# Antibody Fv variants against a YqgE/AlgH family protein

Target, a YqgE/AlgH family protein from unclassified Betaproteobacteria: MKSSRRAALLALPVWFLAAAACAQGTSNTFFLVARPGMPDPNFRESVVLVTQDERGQATGVIINRPTDRSLAELLPSERFKSFTEPIFFGGPVAQQGLFAVFRAERLAGEAVTMLPGLYLALQPGTIDALINSPPPRIRFFSGYSGWAPGQLRGELERGDWLVVDADADTVFRKDTSKLWQDMVRRAGAIRADAGPAGQSRPRLTSSDR

Starting Fv (heavy chain H: and light chain L:, each numbered sequentially): VH: QVQLQESGPGLVKPSETLSLTCTVSGFSVSKDYWHWVRQAPGKGLEWLGVIYPGGDTDYNTPFTSRLTISVDTSKNQFSLKLSSVTAADTAVYYCARQELADPLHWGQGTLVTVSS VL: EIVLTQSPDFQSVTPKEKVTITCRASQSVLFGLHWYQQKPDQSPKLLIKHYSILESGIPSRFSGSGSGTDFTLTINSLEAEDAATYYCQQGYSDPLTFGQGTKLEIK

Here is the predicted structure of the unmutated complex.
């Protein structure tokens, strides 16, 4: 995605990111898929669920980096017994903190809307409420990912990331061990639709590794 | 079994740089979170900062202009440098390890006195 | 910054008595609250992690409880070796912060 309002300015705002529906004046939500030359070691081979606000600040979580412990294993109280999925590493910001992505029919408490019915909880009061009254789907993260205004645009212009439409089913995939490879293929299929030779990107697969 | 051992000069002159090293045994310094905490004589514990596995650092606000935390993976060590020290920086300095959401696991501590 | 306030600051206690130390956080720390014991000239020693989980090797007379903003460390049947300063610590939000400490002395 890549859109922009833009005109002949090409460049750079070209955009931009986003599905058309989400560009209607609210946050812009997508997957960032790390390219093999990603300079930040926190994000090598990562897929990040990200939303960007109107100021260009972005927030998200890495969705394909599970840890080896769950809340049930860390916290033997009855409150936590049902949370047996691993906690995921969401990013380098606030790495000691606990955050969540969850599905709900409507927003309860403070949370960031990522997609319709999909939310990111960053506030401890919201996390506590979710533990007490669990939604149909929830995944917990240690740390989160953040970009200052302009930072993500610079990373996109350098070619650090591929951009793919986000969806909730992918966020909650049980086995994420091949998610990065799958997202690279999804990004390549989108580019191959644009044209035959010059636009296919055969090098985003194993050869880039 | 992970062990942490602080080392460095016990006496530093005012205005100079305090430099300490924490040697990590039994675990790779390139994993987990590595902290420095200090305790002035008769006072409570004060968190100074952390270095994360990706090399990012986070420093307590009063120290952002004076503090540097770094890692040497070849020696399995991480280090603290605190510039422009005064008598107020006299304290026992602890290095500490943290795994995901876990509490701190402390080193032995080393007293550093800032005196002319 | 999350402020942790311990109570009491100091307590003189007879062996075998029950001791209760509280820690109040200025905002929720969820389960990221830990308790340490520090004896003179020693580093802090972990007692209780995640407000209620006893660390391996710590005597069962120590226990922790609470949630959110209000936490308690309890020593059932105090022993002479428990004379020390006790600190709560939150690891949920940067900067990591500590309570001011509670010093226990034995009569």
């Amino acid at each position: 995605m890549k859109s922009s309002r833009r005109a002949a300015l090409l460049a750079l705002p070209v955009w931009f990111l986003a599905a058309a529906a989400c560009a209607q004046g609210t946050s812009n939500t997508f997957f960032l898929v790390a390219r093999p030359g990603m300079p930040d070691p926190n994000f090598r081979e990562s897929v990040v669920l990200v939303t960007q606000d109107e100021r260009g600040q972005a927030t998200g979580v890495i969705i394909n980096r599970p840890t080896d412990r769950s809340l049930a294993e860390l916290l033997p109280s009855e409150r936590f017994k049902s949370f047996t999925e691993p906690i995921f590493f969401g990013g380098p910001v606030a790495q000691q903190g606990l955050f969540a992505v969850f599905r709900a029919e409507r927003l309860a408490g403070e949370a960031v809307t990522m997609l319709p019915g999909l939310y990111l909880a960053l506030q401890p009061g919201t996390i506590d409420a979710l533990i007490n009254s669990p939604p149909p789907r929830i995944r917990f993260f240690s740390g989160y990912s953040g970009w200052a205004p302009g930072q993500l645009r610079g990373e996109l212009e350098r070619g650090d990331w591929l951009v793919v439409d986000a969806d909730a089913d992918t966020v909650f995939r049980k086995d994420t061990s091949k998610l990065w490879q799958d997202m690279v293929r999804r990004a390549g299929a989108i580019r191959a639709d644009a044209g035959p030779a010059g636009q296919s990107r055969p090098r985003l697969t194993s050869s880039d590794r | 079994q992970v062990q942490l051992q602080e080392s460095g000069p016990g006496l530093v002159k005012p205005s100079e740089t305090l430099s300490l090293t924490c040697t990590v045994s039994g675990f790779s310094v390139s994993k987990d979170y590595w902290h420095w905490v200090r305790q002035a004589p008769g006072k409570g514990l004060e968190w100074l900062g952390v270095i994360y596995p990706g090399g990012d650092t986070d420093y307590n606000t009063p120290f952002t202009s004076r503090l540097t935390i770094s890692v040497d993976t070849s020696k399995n060590q991480f280090s603290l440098k605190l510039s422009s020290v005064t008598a107020a920086d006299t304290a026992v300095y602890y290095c500490a390890r943290q795994e995901l959401a876990d509490p701190l696991h402390w080193g032995q501590g080393t007293l550093v006195t800032v005196s002319s | 910054e999350i402020v942790l306030t311990q109570s009491p600051d100091f307590q003189s206690v007879t062996p075998k008595e029950k001791v209760t130390i509280t820690c109040r956080a200025s905002q929720s720390v969820l389960f990221g609250l830990h308790w340490y014991q520090q004896k003179p000239d020693q580093s802090p020693k972990l007692l209780i992690k995640h407000y209620s989980i006893l660390e391996s090797g710590i005597p069962s007379r120590f226990s922790g409880s609470g949630s959110g903003t209000d936490f308690t460390l309890t020593i059932n049947s105090l022993e002479a070796e428990d004379a020390a300063t006790y600190y709560c610590q939150q690891g949920y939000s940067d900067p990591l912060t500590f309570g001011q400490g509670t010093k226990l002395e034995i009569k």

All structures and outcomes here were computed predictions, and none was tested experimentally.

## 1. Glutamine in place of H:Leu100

Once glutamine stood in place of H:Leu100, the predicted interaction was undermined. This CDR-H3 leucine had rested against target Thr67 and Ser142. The variant could not be placed reliably, so the loss of nonpolar packing was only a possible cause. Leucine stayed.

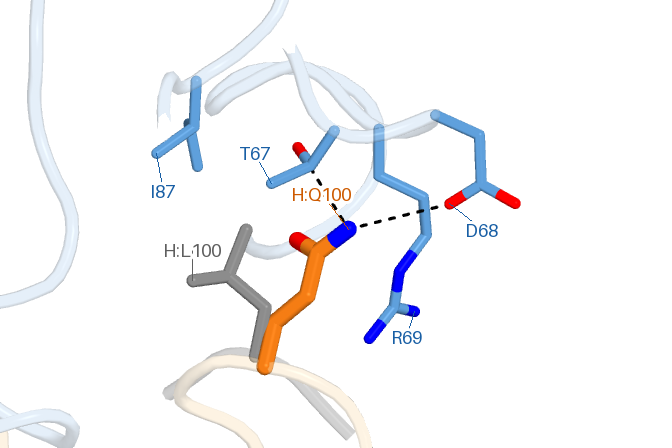
Glutamine (orange) in place of H:Leu100 (gray), with the old binder overlaid on the new pose and target Thr67, Asp68, Arg69 and Ile87 in blue. Only one of the repeated predictions is pictured each time, with dashes for its possible hydrogen bonds; the text counts only contacts that most of the models share.

## 2. Phenylalanine in place of L:Ile53

The variant with phenylalanine in place of L:Ile53 was a weaker predicted binder than the parent sequence. In CDR-L2, isoleucine had contacted Leu75 and Pro76 of a target loop. The ring may have been too bulky there, though no dependable pose emerged to show it. Isoleucine was retained.

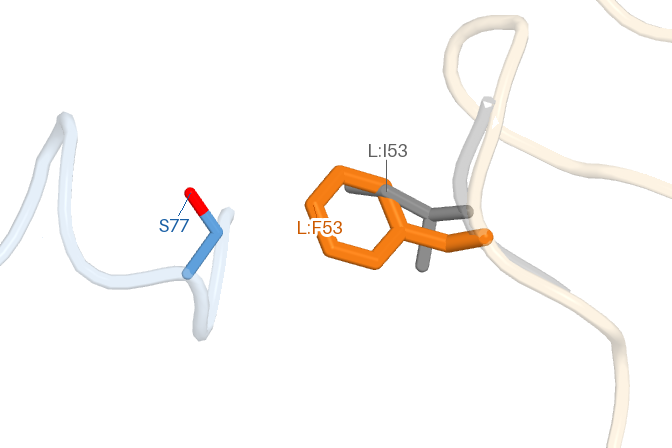
Phenylalanine in place of L:Ile53, with target Ser77 and the old binder overlaid on the new pose.

## 3. Phenylalanine in place of L:His50

With phenylalanine in place of L:His50, binding was expected to be severely compromised. The CDR-L2 histidine had lain against target Leu75. A hydrophobic ring might seem suited to that neighbour, but histidine's smaller size or polarity may have mattered. The variant's pose was uncertain, and it was dropped.

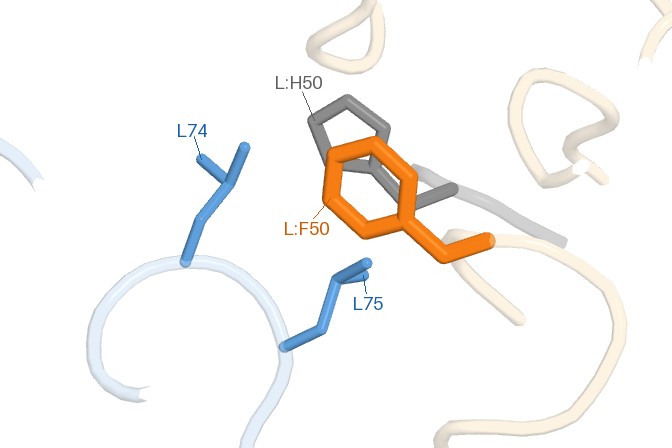
Phenylalanine in place of L:His50, with target Leu74 and Leu75.

## 4. Aspartate in place of H:Tyr33

Aspartate in place of H:Tyr33 sharply reduced predicted affinity. The CDR-H1 tyrosine had packed against target Gln95 and hydrogen-bonded to it. A short, charged side chain may have been costly to shield from water, but the complex was too uncertain to tell. The starting Fv remained the parent sequence.

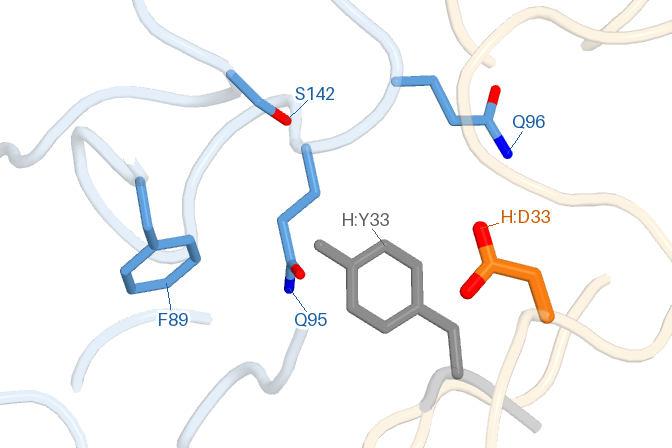
Aspartate in place of H:Tyr33, with target Phe89, Gln95, Gln96 and Ser142.

## 5. Phenylalanine in place of L:Leu96

This variant carried phenylalanine in place of L:Leu96; modelled binding was greatly enhanced. Both residues at this CDR-L3 position packed against Gln96 in a target loop, and the broad ring plausibly covered it better. The gain came even though H:Tyr33 lost its packing with target Gln95, as did H:Leu100 with target Ser142. The variant became the parent sequence.

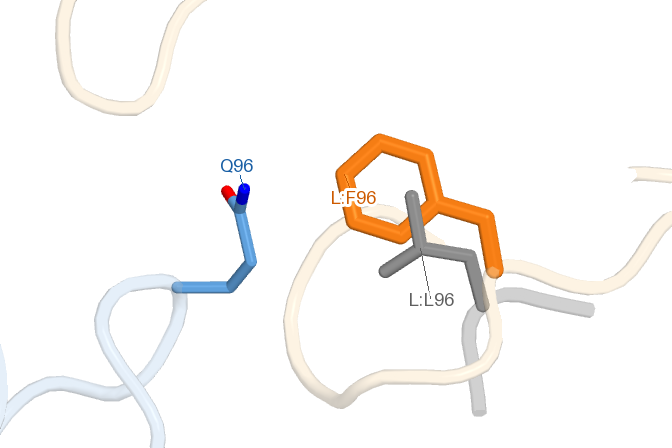
Phenylalanine in place of L:Leu96, with target Gln96.

## 6. Asparagine in place of H:Tyr33

Once asparagine was put in place of H:Tyr33, the computed interaction was strengthened. In the new parent sequence, tyrosine only grazed target Gln95, Gln96 and Ser142, and asparagine just brushed Gln96. These contacts did not explain the gain, although a compact, neutral amide may have fitted better than an underused ring. The replacement was carried forward.

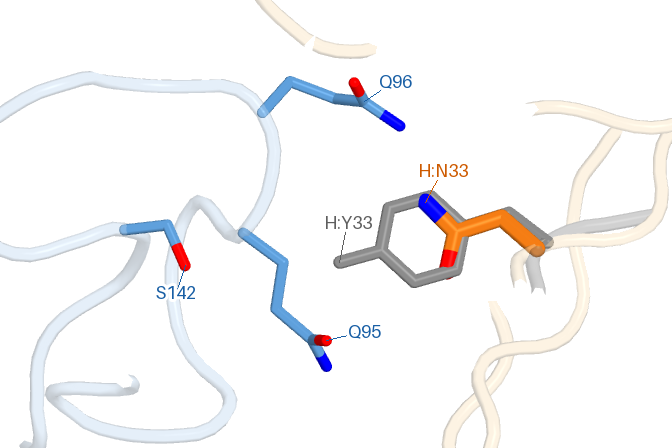
Asparagine in place of H:Tyr33, with target Gln95, Gln96 and Ser142.

## 7. Asparagine in place of H:Gly54

Set against the parent sequence, the variant with asparagine in place of H:Gly54 was a weaker predicted binder. The CDR-H2 glycine had scarcely reached target Pro41 and Asn42, whereas asparagine packed against Asn42 and hydrogen-bonded to it. The added contacts left the decline unexplained; perhaps the loop needed glycine's backbone freedom. Glycine was kept.

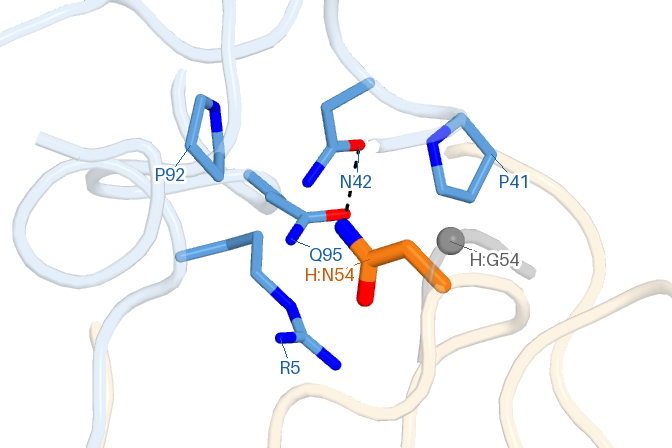
Asparagine in place of H:Gly54, with target Arg5, Pro41, Asn42, Pro92 and Gln95.

## 8. Asparagine in place of L:Asp94

With asparagine in place of L:Asp94, binding was expected to suffer badly. The CDR-L3 aspartate had made only glancing contact with target Arg6 and Gln96. Asparagine gained a hydrogen bond to that glutamine, but L:Tyr92 lost its backbone hydrogen bond and packing with target Gly97, and H:Ala101 lost its packing with target Leu74. These losses, or the missing charge, may have outweighed the new bond. Aspartate stayed.

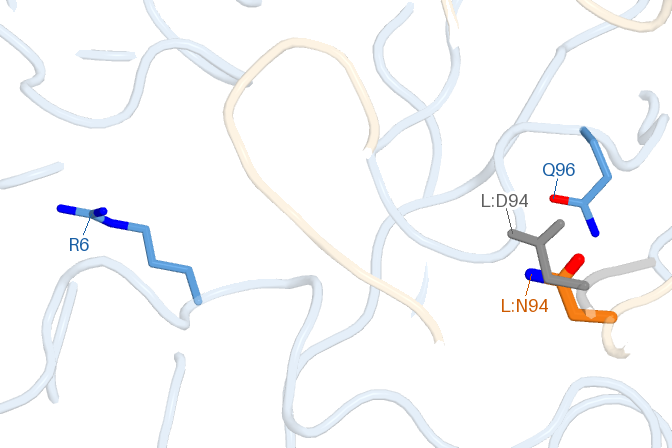
Asparagine in place of L:Asp94, with target Arg6 and Gln96.

## 9. Glutamine in place of L:Phe96

Glutamine in place of L:Phe96 lowered predicted affinity. The ring's packing against target Gln96 dwindled to a light touch, and H:Asn33 took over from H:Tyr52 in hydrogen-bonding to that residue. H:Leu100 moved from target Thr67 to Leu74, which H:Ala101 left, while H:Glu99 formed a salt bridge with target Arg69. The new contacts apparently could not make up for the ring, and phenylalanine was retained.

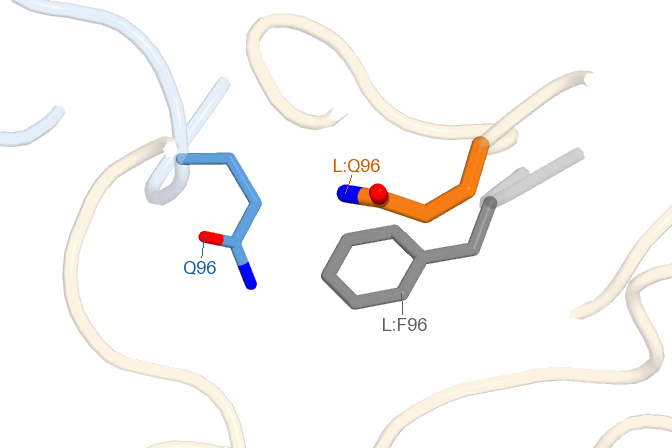
Glutamine in place of L:Phe96, with target Gln96.

## 10. Isoleucine in place of H:Leu100

Isoleucine went in place of H:Leu100; modelled binding was diminished. Leucine had lain against target Thr67 and Arg69, while isoleucine met target Ser142 instead. H:Glu99 again paired with target Arg69, and H:Ala101 came away from target Leu74. Branching nearer the backbone may have reseated CDR-H3, suggesting that shape mattered alongside hydrophobicity. The replacement was discarded.

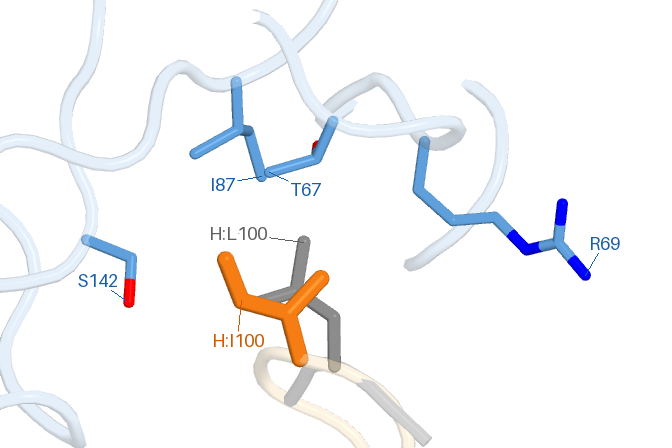
Isoleucine in place of H:Leu100, with target Thr67, Arg69, Ile87 and Ser142.

## 11. Histidine in place of L:Tyr92

Once histidine stood in place of L:Tyr92, the predicted interaction was severely undermined. The CDR-L3 tyrosine had packed against target Gly97 and Pro124, with a backbone-to-backbone hydrogen bond to Gly97. Histidine could in principle make that bond, so the larger ring may have held the loop in position. No reliable pose was available to confirm this. Tyrosine stayed.

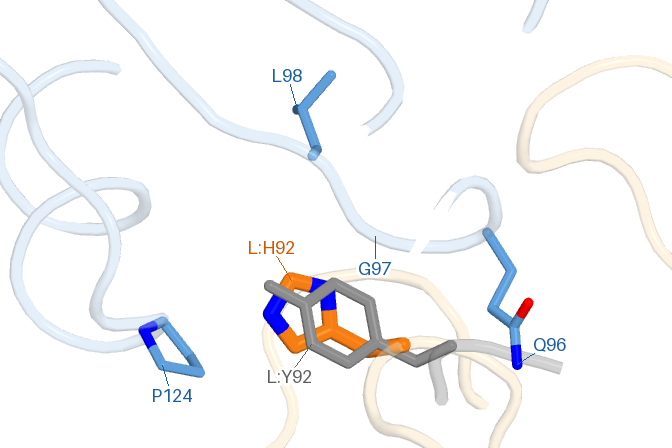
Histidine in place of L:Tyr92, with target Gln96, Gly97, Leu98 and Pro124.

## 12. Leucine in place of L:Phe96

The variant with leucine back in place of L:Phe96 was a far weaker predicted binder than the parent sequence. Leucine hardly reached target Gln96, and the Fv shifted. The salt bridge with target Arg69 passed from H:Asp102 to H:Glu99, H:Leu100 exchanged target Thr67 for Leu74, and H:Ala101 lost that leucine. L:Tyr92 gained a hydrogen bond to the backbone of target Leu98. Phenylalanine seemed to anchor the pose and was kept.

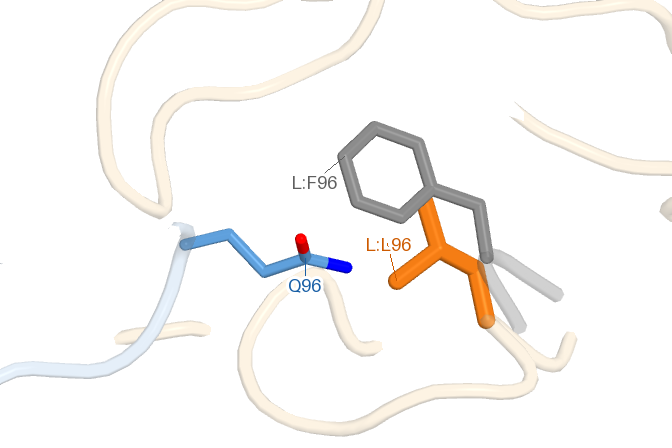
Leucine in place of L:Phe96, with target Gln96.

## 13. Serine in place of H:Asn33

With serine in place of H:Asn33, binding was expected to weaken. Both residues only skimmed target Gln96, so the cause was probably indirect. L:Tyr92 lost its backbone bond to target Gly97 and H:Ala101 its packing with target Leu74, while H:Glu99 paired with target Arg69. Being small and polar was apparently not enough, and asparagine remained.

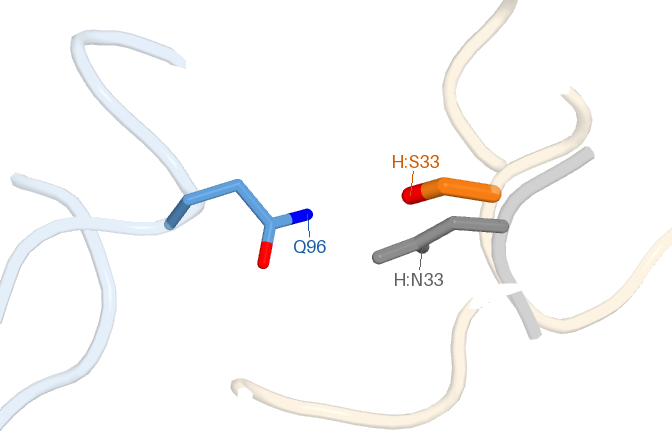
Serine in place of H:Asn33, with target Gln96.

## 14. Tyrosine in place of L:Ser28

Tyrosine in place of L:Ser28 left predicted affinity about the same. This CDR-L1 position kept its contact with Pro124 in a target helix, and the ring added packing and a hydrogen bond with target Asp128. The cost of ordering a large side chain may have cancelled those gains. The parent sequence kept serine.

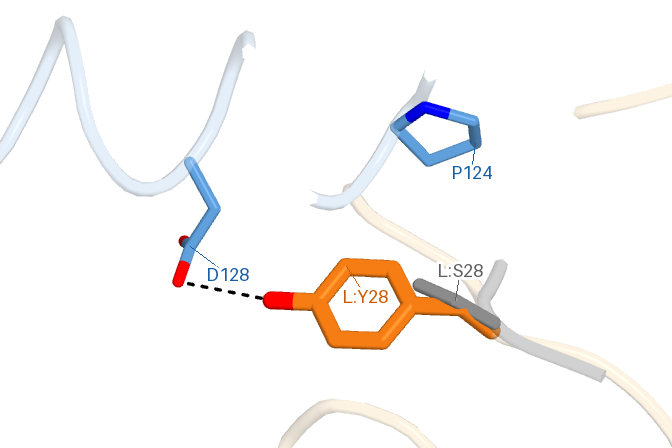
Tyrosine in place of L:Ser28, with target Pro124 and Asp128.

## 15. Leucine in place of H:Ala101

Leucine went in place of H:Ala101; modelled binding was enhanced. The CDR-H3 alanine had packed only against Leu74 in a target helix. Leucine kept that contact and also reached target Gln96 and Ser142, probably filling space that a methyl group left open. The replacement was adopted.

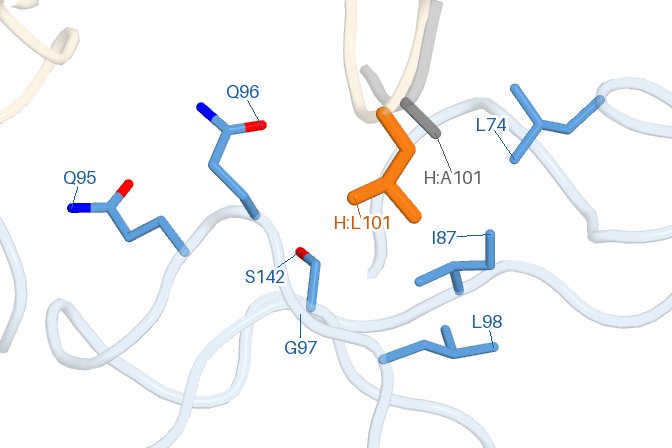
Leucine in place of H:Ala101, with target Leu74, Ile87, Gln95, Gln96, Gly97, Leu98 and Ser142.

## Final design

Best sequence overall: VH: QVQLQESGPGLVKPSETLSLTCTVSGFSVSKDNWHWVRQAPGKGLEWLGVIYPGGDTDYNTPFTSRLTISVDTSKNQFSLKLSSVTAADTAVYYCARQELLDPLHWGQGTLVTVSS VL: EIVLTQSPDFQSVTPKEKVTITCRASQSVLFGLHWYQQKPDQSPKLLIKHYSILESGIPSRFSGSGSGTDFTLTINSLEAEDAATYYCQQGYSDPFTFGQGTKLEIK

It combined L:Phe96, H:Asn33 and H:Leu101, had a confidently modelled interface, and was predicted to bind far better than the starting Fv.

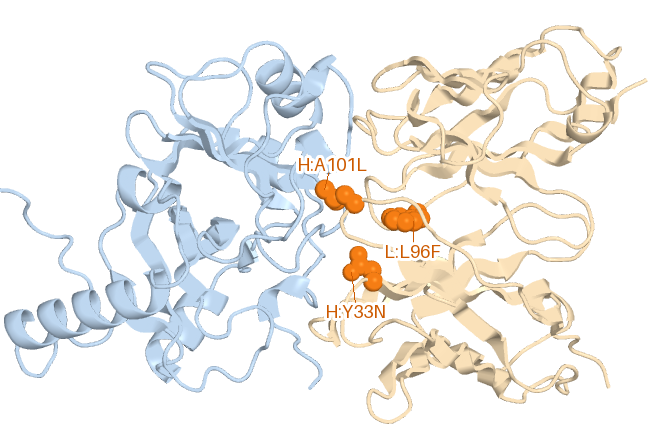
The final complex, with the target in pale blue, the binder in pale orange and the replaced side chains as orange spheres.

## What the predictions favored

The predictions favored enclosing target Gln96 with an aromatic ring at L:Phe96, a larger aliphatic side chain at H:Leu101, and hydrogen bonds from H:Tyr52 and H:Gln98. Nearby, they preferred the neutral amide of H:Asn33, tested only once the phenylalanine had been introduced. They also favored keeping H:Leu100 against target Thr67, Arg69 and Ile87, and L:Tyr92 against target Gly97 and Pro124.

L:Leu30, L:Phe31, L:His50 and L:Ile53 covered a largely hydrophobic target surface including Leu75, Phe80, Leu98 and Ile127, and H:Asp102 formed a salt bridge with target Arg69. Of these, only L:His50 and L:Ile53 were varied, and neither tolerated phenylalanine.

The predictions also argued against aspartate at heavy-chain position 33 and against asparagine in place of H:Gly54 or L:Asp94. Extra polar contacts were a poor guide: new hydrogen bonds did not ensure a gain, and the salt bridge from H:Glu99 to target Arg69 was gained only by variants with weaker predicted binding.